# Side-chain substitutions in a minibinder for a DUF2892 protein

The target was a DUF2892 domain-containing protein from Halogeometricum.

Target sequence: MADPEETADRVASWAVRLLGLAVASGGAFYAEQSRLLGATAVLVGLAVFLFPRQARGVGEGLMNVG

Starting minibinder sequence: NPSELFASIVIGIALDFGAETAGLLKDAIESGVPLPPSAQEYIKRADEHIKRTERKAEEHPLSSELADDIIDDLIDFVKDFHKVIVDALA

The two are predicted to dock like this:
Amino acid sequence: MADPEETADRVASWAVRLLGLAVASGGAFYAEQSRLLGATAVLVGLAVFLFPRQARGVGEGLMNVG
Amino acid sequence: NPSELFASIVIGIALDFGAETAGLLKDAIESGVPLPPSAQEYIKRADEHIKRTERKAEEHPLSSELADDIIDDLIDFVKDFHKVIVDALA
């Protein structure tokens, strides 16, 4: 029925979505100090929230480089 | 045109965020999850936010000015969702 690897992938994607929301929330409140940095964080955070699998791919690539 | 692409991306994010978060809260309510009163207020404001964003996108050319306006609304809307989460965890 459920593949353990597939279940782990879904959990990881939800963890990434929560991270995206945290980044977006931080950006929204930081916009009072710097609108440019705040707005950027909001957009990046929401993109991560909406597209968590794509965000994981970028993160995995960055970890391999570094 | 880079400004048009950027505006399109910003509009897409704003609409998708509004729809996704409102959908999550509606699903939770339908499943019997107790949520704070701010959740219902958020759902109503999410509908208004989506309609306002769609209207702006229909009435104005895709430009950095439109994107900037949508970003301002989006910042406030993210704060609104943050409040619902904080209230739910309280």

All structures and binding outcomes here were computed predictions, with no affinity measurements behind them.

## The contact faces of binder helices 1 and 3

The starting design served as the first template, the best design so far, and received E to R at position 20. This mutant was predicted to bind worse. In binder helix 1, E20 had formed a salt bridge with target R17 and rested against target F49. Arginine kept F49 and reached target L50, but brought a positive charge close to R17. Repulsion probably outweighed the added packing, and the substitution was dropped.

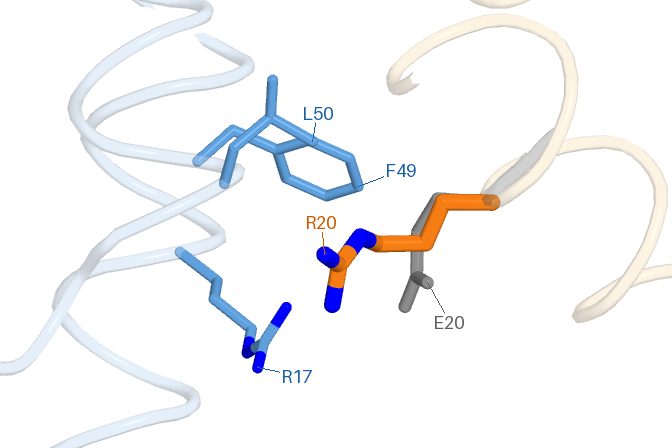
E to R at position 20, with the old side chain in gray, the new one in orange and target R17, F49 and L50 in blue. Dashes in these pictures mark polar contacts in a single prediction; the text goes by what most predictions agree on, which may be fewer bonds.

The next mutant combined F to M at position 6, L to I at 24, V to A at 78 and H to Y at 82. Predicted affinity was far lower, so the template stood. Binder F6 had touched target L43, L24 had met target W14, V78 had sat against target A24, A28 and L46, and H82 had leaned on target F29. The mutant could not be placed reliably on the target, and no single substitution could be blamed.

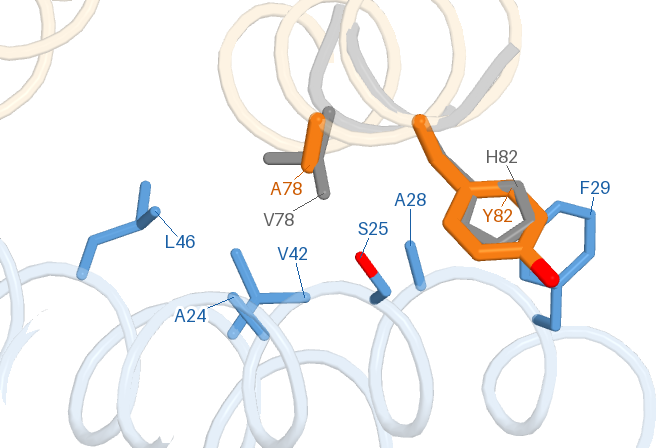
V to A at position 78 and H to Y at 82, laid onto the template's pose beside target A24, A28, F29 and L46.

Pairing E to F at position 20 with K to R at 79 was predicted to boost binding, and this mutant became the template. Binder F20 gave up the salt bridge but lay against target R17, F49 and L50, a patch where an aromatic ring could cover both nonpolar side chains and the arginine's carbon stem. In helix 3, R79 retained the lysine's packing against target A28 and F29 and its salt bridge to target E32, while adding a hydrogen bond to the A28 backbone. Either substitution could have contributed.

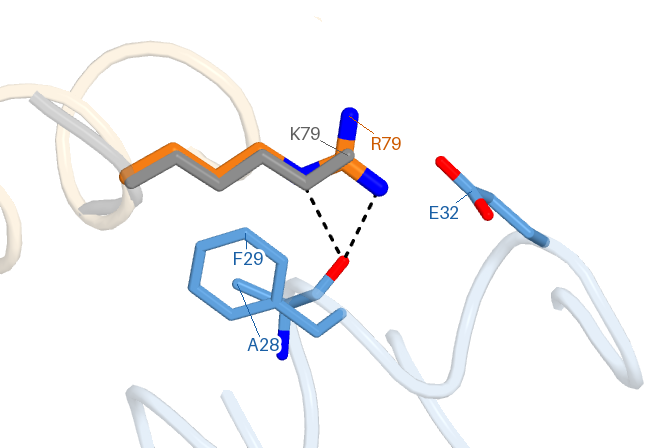
K to R at position 79, with target A28, F29 and E32.

With D to E at position 68 and I to M at 75, the design was inferior by the score, and neither substitution was kept. Binder D68 had held target R35 through a salt bridge and a backbone hydrogen bond, whereas the longer glutamate found no stable partner. M75 added target A39 to the isoleucine's contacts with A28 and A31. Elsewhere, binder I71 settled against target L43, but R79 lost its bridge to target E32. The new packing apparently did not repay the lost polar contacts.

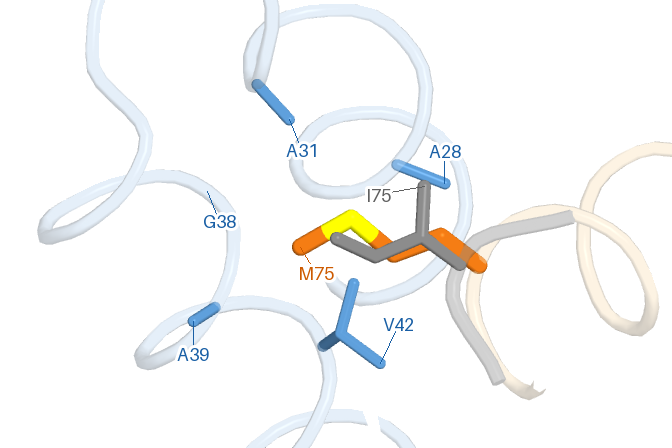
I to M at position 75, with target A28, A31 and A39.

A mutant carrying F to Y at position 20 and I to T at 71 had lower predicted affinity and was set aside. Binder Y20 still met target R17 and F49 but no longer L50. I71 had only grazed target R35, A39 and L43; threonine made firmer contact with A39, as did binder I75. Both substitutions put hydroxyl groups near nonpolar surfaces, which may have been costly.

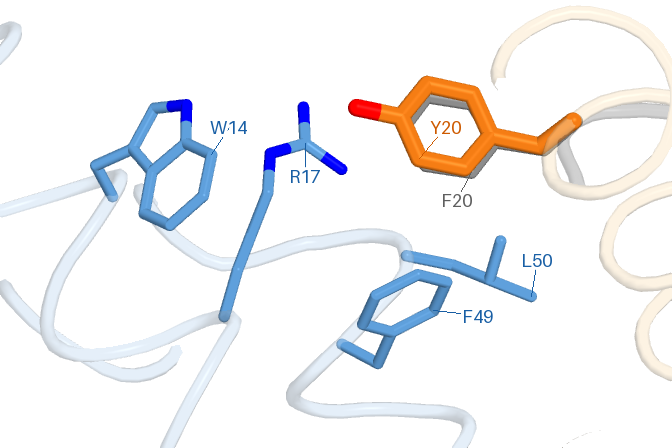
F to Y at position 20, with target W14, R17, F49 and L50.

## The middle of helix 3 and the outlying positions

On its own, V to F at position 78 was predicted to diminish binding greatly, and the template was retained. Valine had fitted against target A24, A28 and L46, while the mutant yielded no dependable binding arrangement. Alanines let helices approach closely, so there was probably too little room for an aromatic ring.

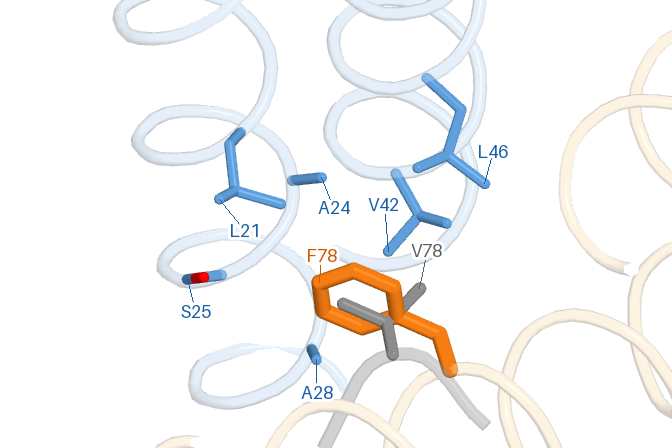
V to F at position 78, with target A24, A28 and L46.

Changing S to N at position 31 left predicted affinity about the same. Neither polar side chain made a lasting contact with the target from this site in helix 1, consistent with the neutral result. The template kept serine.

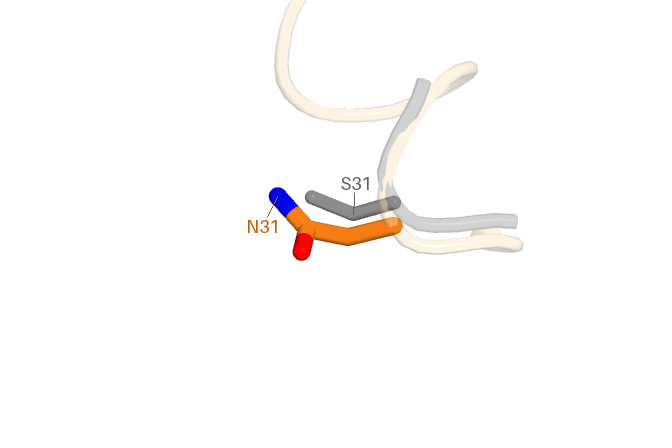
S to N at position 31, with no target residue near enough to draw.

Next came D to E at position 16, F to L at 17, V to L at 78 and R to Q at 79. The mutant was predicted to bind far worse and was discarded. In the template, binder D16 had touched target L50, F17 had covered target L46 and F49, and V78 and R79 had met the surface around target A28. No trustworthy model of the new complex emerged. Crowding at 78, the missing ring at 17 and the loss of a charge opposite target E32 were all possible causes.

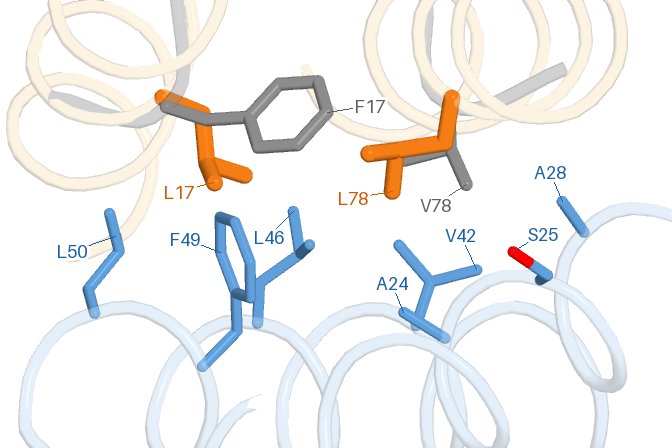
V to L at position 78 and F to L at 17, laid onto the template's pose beside target A24, A28, L46 and F49.

The substitution H to F at position 49 proved superior by the score and entered the template. This site lay in binder helix 2, where neither residue steadily touched the target, so contacts did not explain the gain. An effect on the binder's own fold was one possibility.

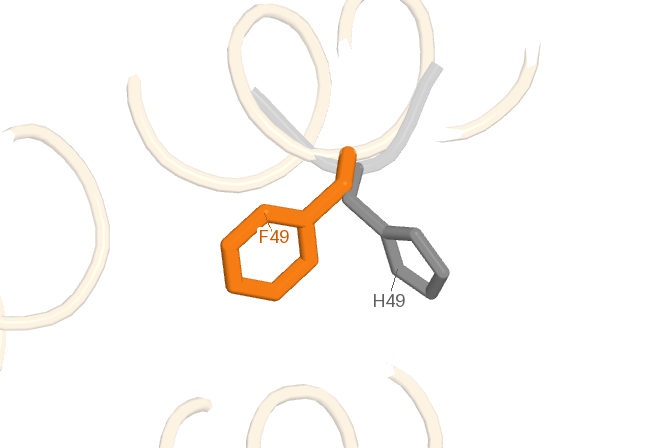
H to F at position 49, with no target residue near enough to draw.

The following mutant brought together L to E at position 5, E to K at 54, F to L at 77 and R to K at 79. It was predicted to bind better, and all four substitutions were carried forward. Binder positions 5, 54 and 77, one in each helix, had no persistent target contact before or after. K79 gave up the hydrogen bond to target A28 but kept the packing and the bridge to target E32. Binder F20 now reached target W14, while I75 lost target A31. The new aromatic contact may have helped, though the gain could not be assigned to one substitution.

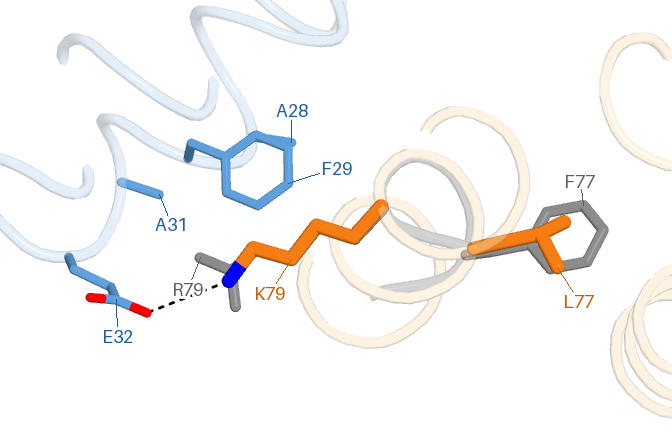
R to K at position 79 and F to L at 77, with target A28, F29, A31 and E32.

## Helix 3 and the target's alanine-rich surface

Predicted affinity was much lower after I to Y at position 75, so isoleucine stayed. It had rested on target A28, whereas tyrosine also spread over target A31, G38, A39 and V42 and formed a hydrogen bond to the A39 backbone. Binder I71 and V78 gained target A39 and S25, respectively. However, binder F20 parted from target W14, and K79 lost its bridge to target E32. The bulky ring may have shifted the whole binder, gaining local contacts at the expense of the wider fit.

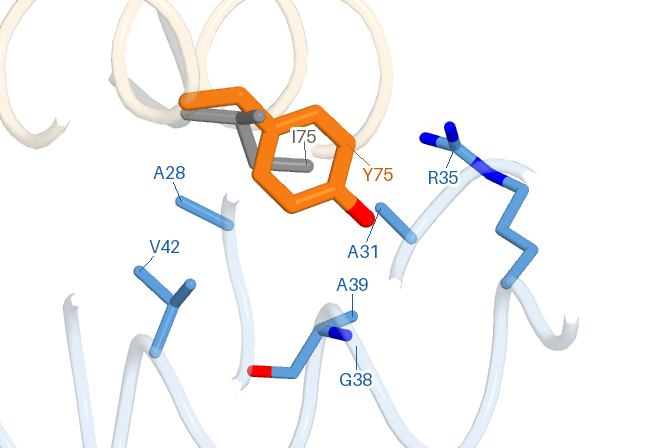
I to Y at position 75, with target A28, A31, G38, A39 and V42.

Together, V to L at position 78 and F to L at 81 were predicted to diminish binding sharply, and neither was adopted. Binder L78 added target V42 to the valine's partners, but L81 only brushed target L21, against which phenylalanine had packed. Binder F20 and L24 both lost target W14. More bulk at one site and less at the other may have tilted helix 1 away.

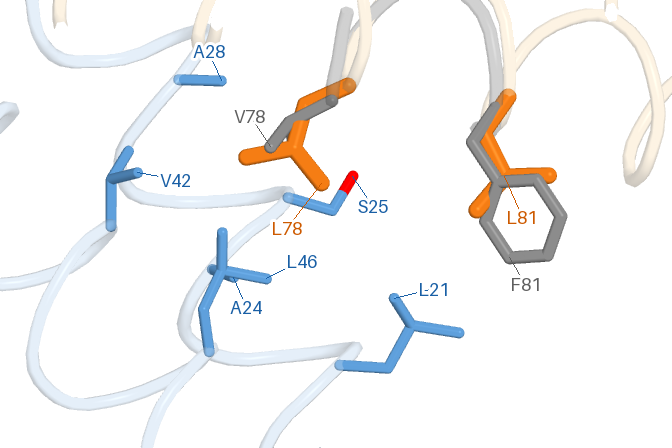
V to L at position 78 and F to L at 81, with target L21, A24, A28, V42 and L46.

Another mutant joined D to N at position 16 with V to A at 78. Far inferior by the score, it left the template unchanged. Its placement was too uncertain to show what became of the old contacts, from binder D16 to target L50 and from V78 to target A24, A28 and L46. Alanine may have underfilled the valine's space, although removing the charge at 16 could also have mattered.

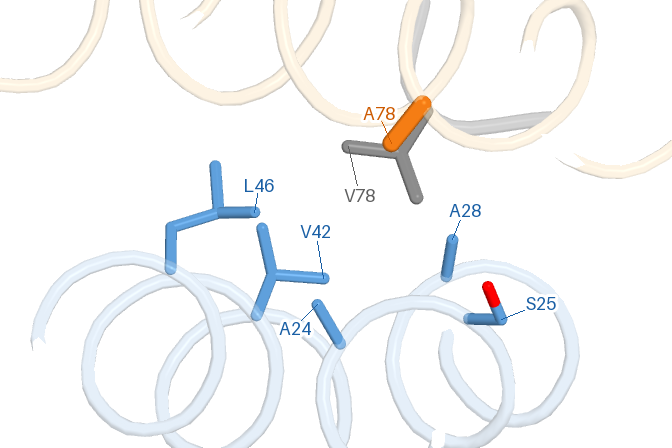
V to A at position 78, laid onto the template's pose beside target A24, A28 and L46.

The combination of F to N at position 6 and V to P at 78 was predicted to bind far worse and was rejected. Polar N6 lost the phenylalanine's hold on target L43. Binder P78 kept target A24 and L46 and made a backbone hydrogen bond with target S25, but lost A28. Although binder F81 gained target F49, binder L74, K79 and H82 lost their respective contacts with target V42, E32 and F29. Proline lacks the amide hydrogen that supports a helix, so distortion of helix 3 plausibly added to the loss at position 6.

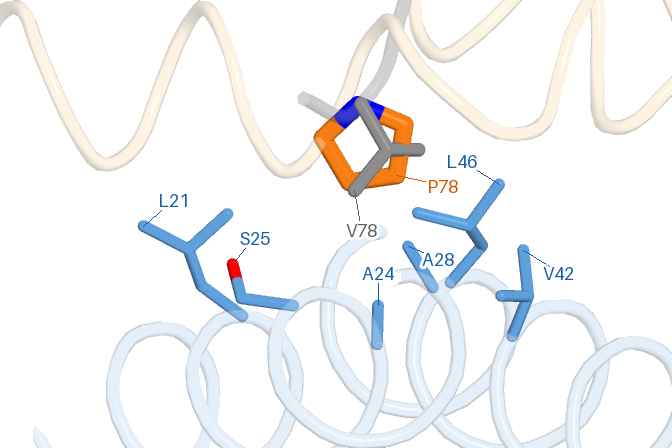
V to P at position 78, with target A24, S25, A28 and L46.

Substituting I to L at position 71 made little difference to predicted binding. Leucine packed against target A39 and L43, which isoleucine had only skimmed. These nonpolar contacts apparently offered no net benefit, and the template kept isoleucine.

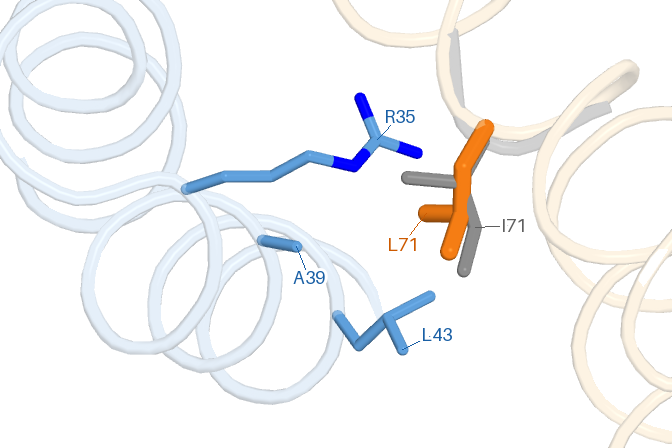
I to L at position 71, with target R35, A39 and L43.

Tested alone, K to R at position 79 was about level with the template by the score, and lysine remained. Arginine again added a hydrogen bond to the backbone of target A28, while both residues touched target A28 and F29 and paired with E32. This suggested that binder F20 had supplied the earlier joint gain, although the template had since changed.

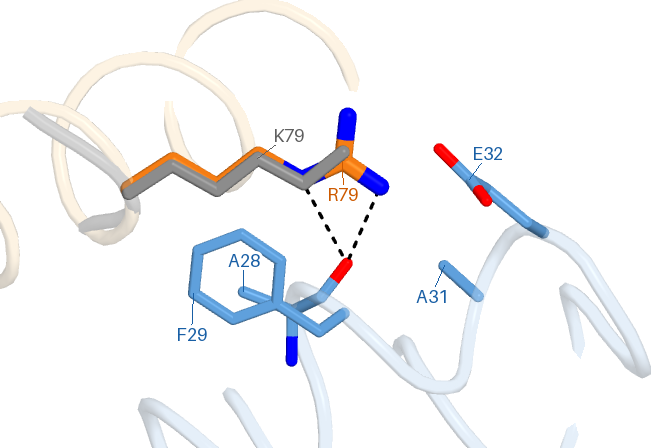
K to R at position 79, with target A28, F29, A31 and E32.

## The interface as a whole

The best design overall carried L to E at position 5, E to F at 20, H to F at 49, E to K at 54 and F to L at 77. It was predicted to bind far better than the starting design, and its interface was modelled with confidence.

Final sequence: NPSEEFASIVIGIALDFGAFTAGLLKDAIESGVPLPPSAQEYIKRADEFIKRTKRKAEEHPLSSELADDIIDDLIDLVKDFHKVIVDALA

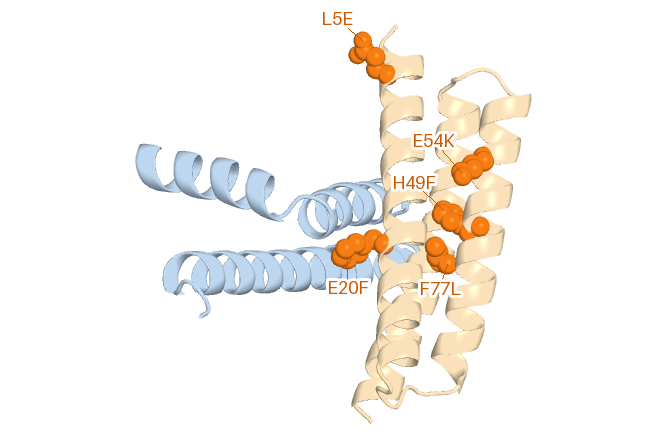
The final complex, with the target in pale blue, the binder in pale orange and side chains that differ from the start as orange spheres.

The predictions favored a largely nonpolar face built from two binder helices. In helix 1, F6, V10, I13, D16, F17 and T21 covered target L43, L46, F49 and L50, while L24 met target W14. Position 20 was best served by phenylalanine, which lay against target W14, R17, F49 and L50.

In helix 3, the predictions favored moderately sized aliphatic side chains, with L74 against target V42 and L46, I75 against target A28, and V78 against target A24, A28 and L46. The rings of binder F81 and H82 met target L21 and F29. Complementary charges bordered this packing: binder D68 and D72 paired with target R35, and either lysine or arginine at 79 paired with target E32.

The predictions disfavored a positive charge beside target R17 and aromatic bulk at binder positions 75 and 78. Every mutant that replaced V78 fared far worse, although only phenylalanine was tested alone. Additional contacts were a poor guide to predicted affinity when they came at the cost of existing ones.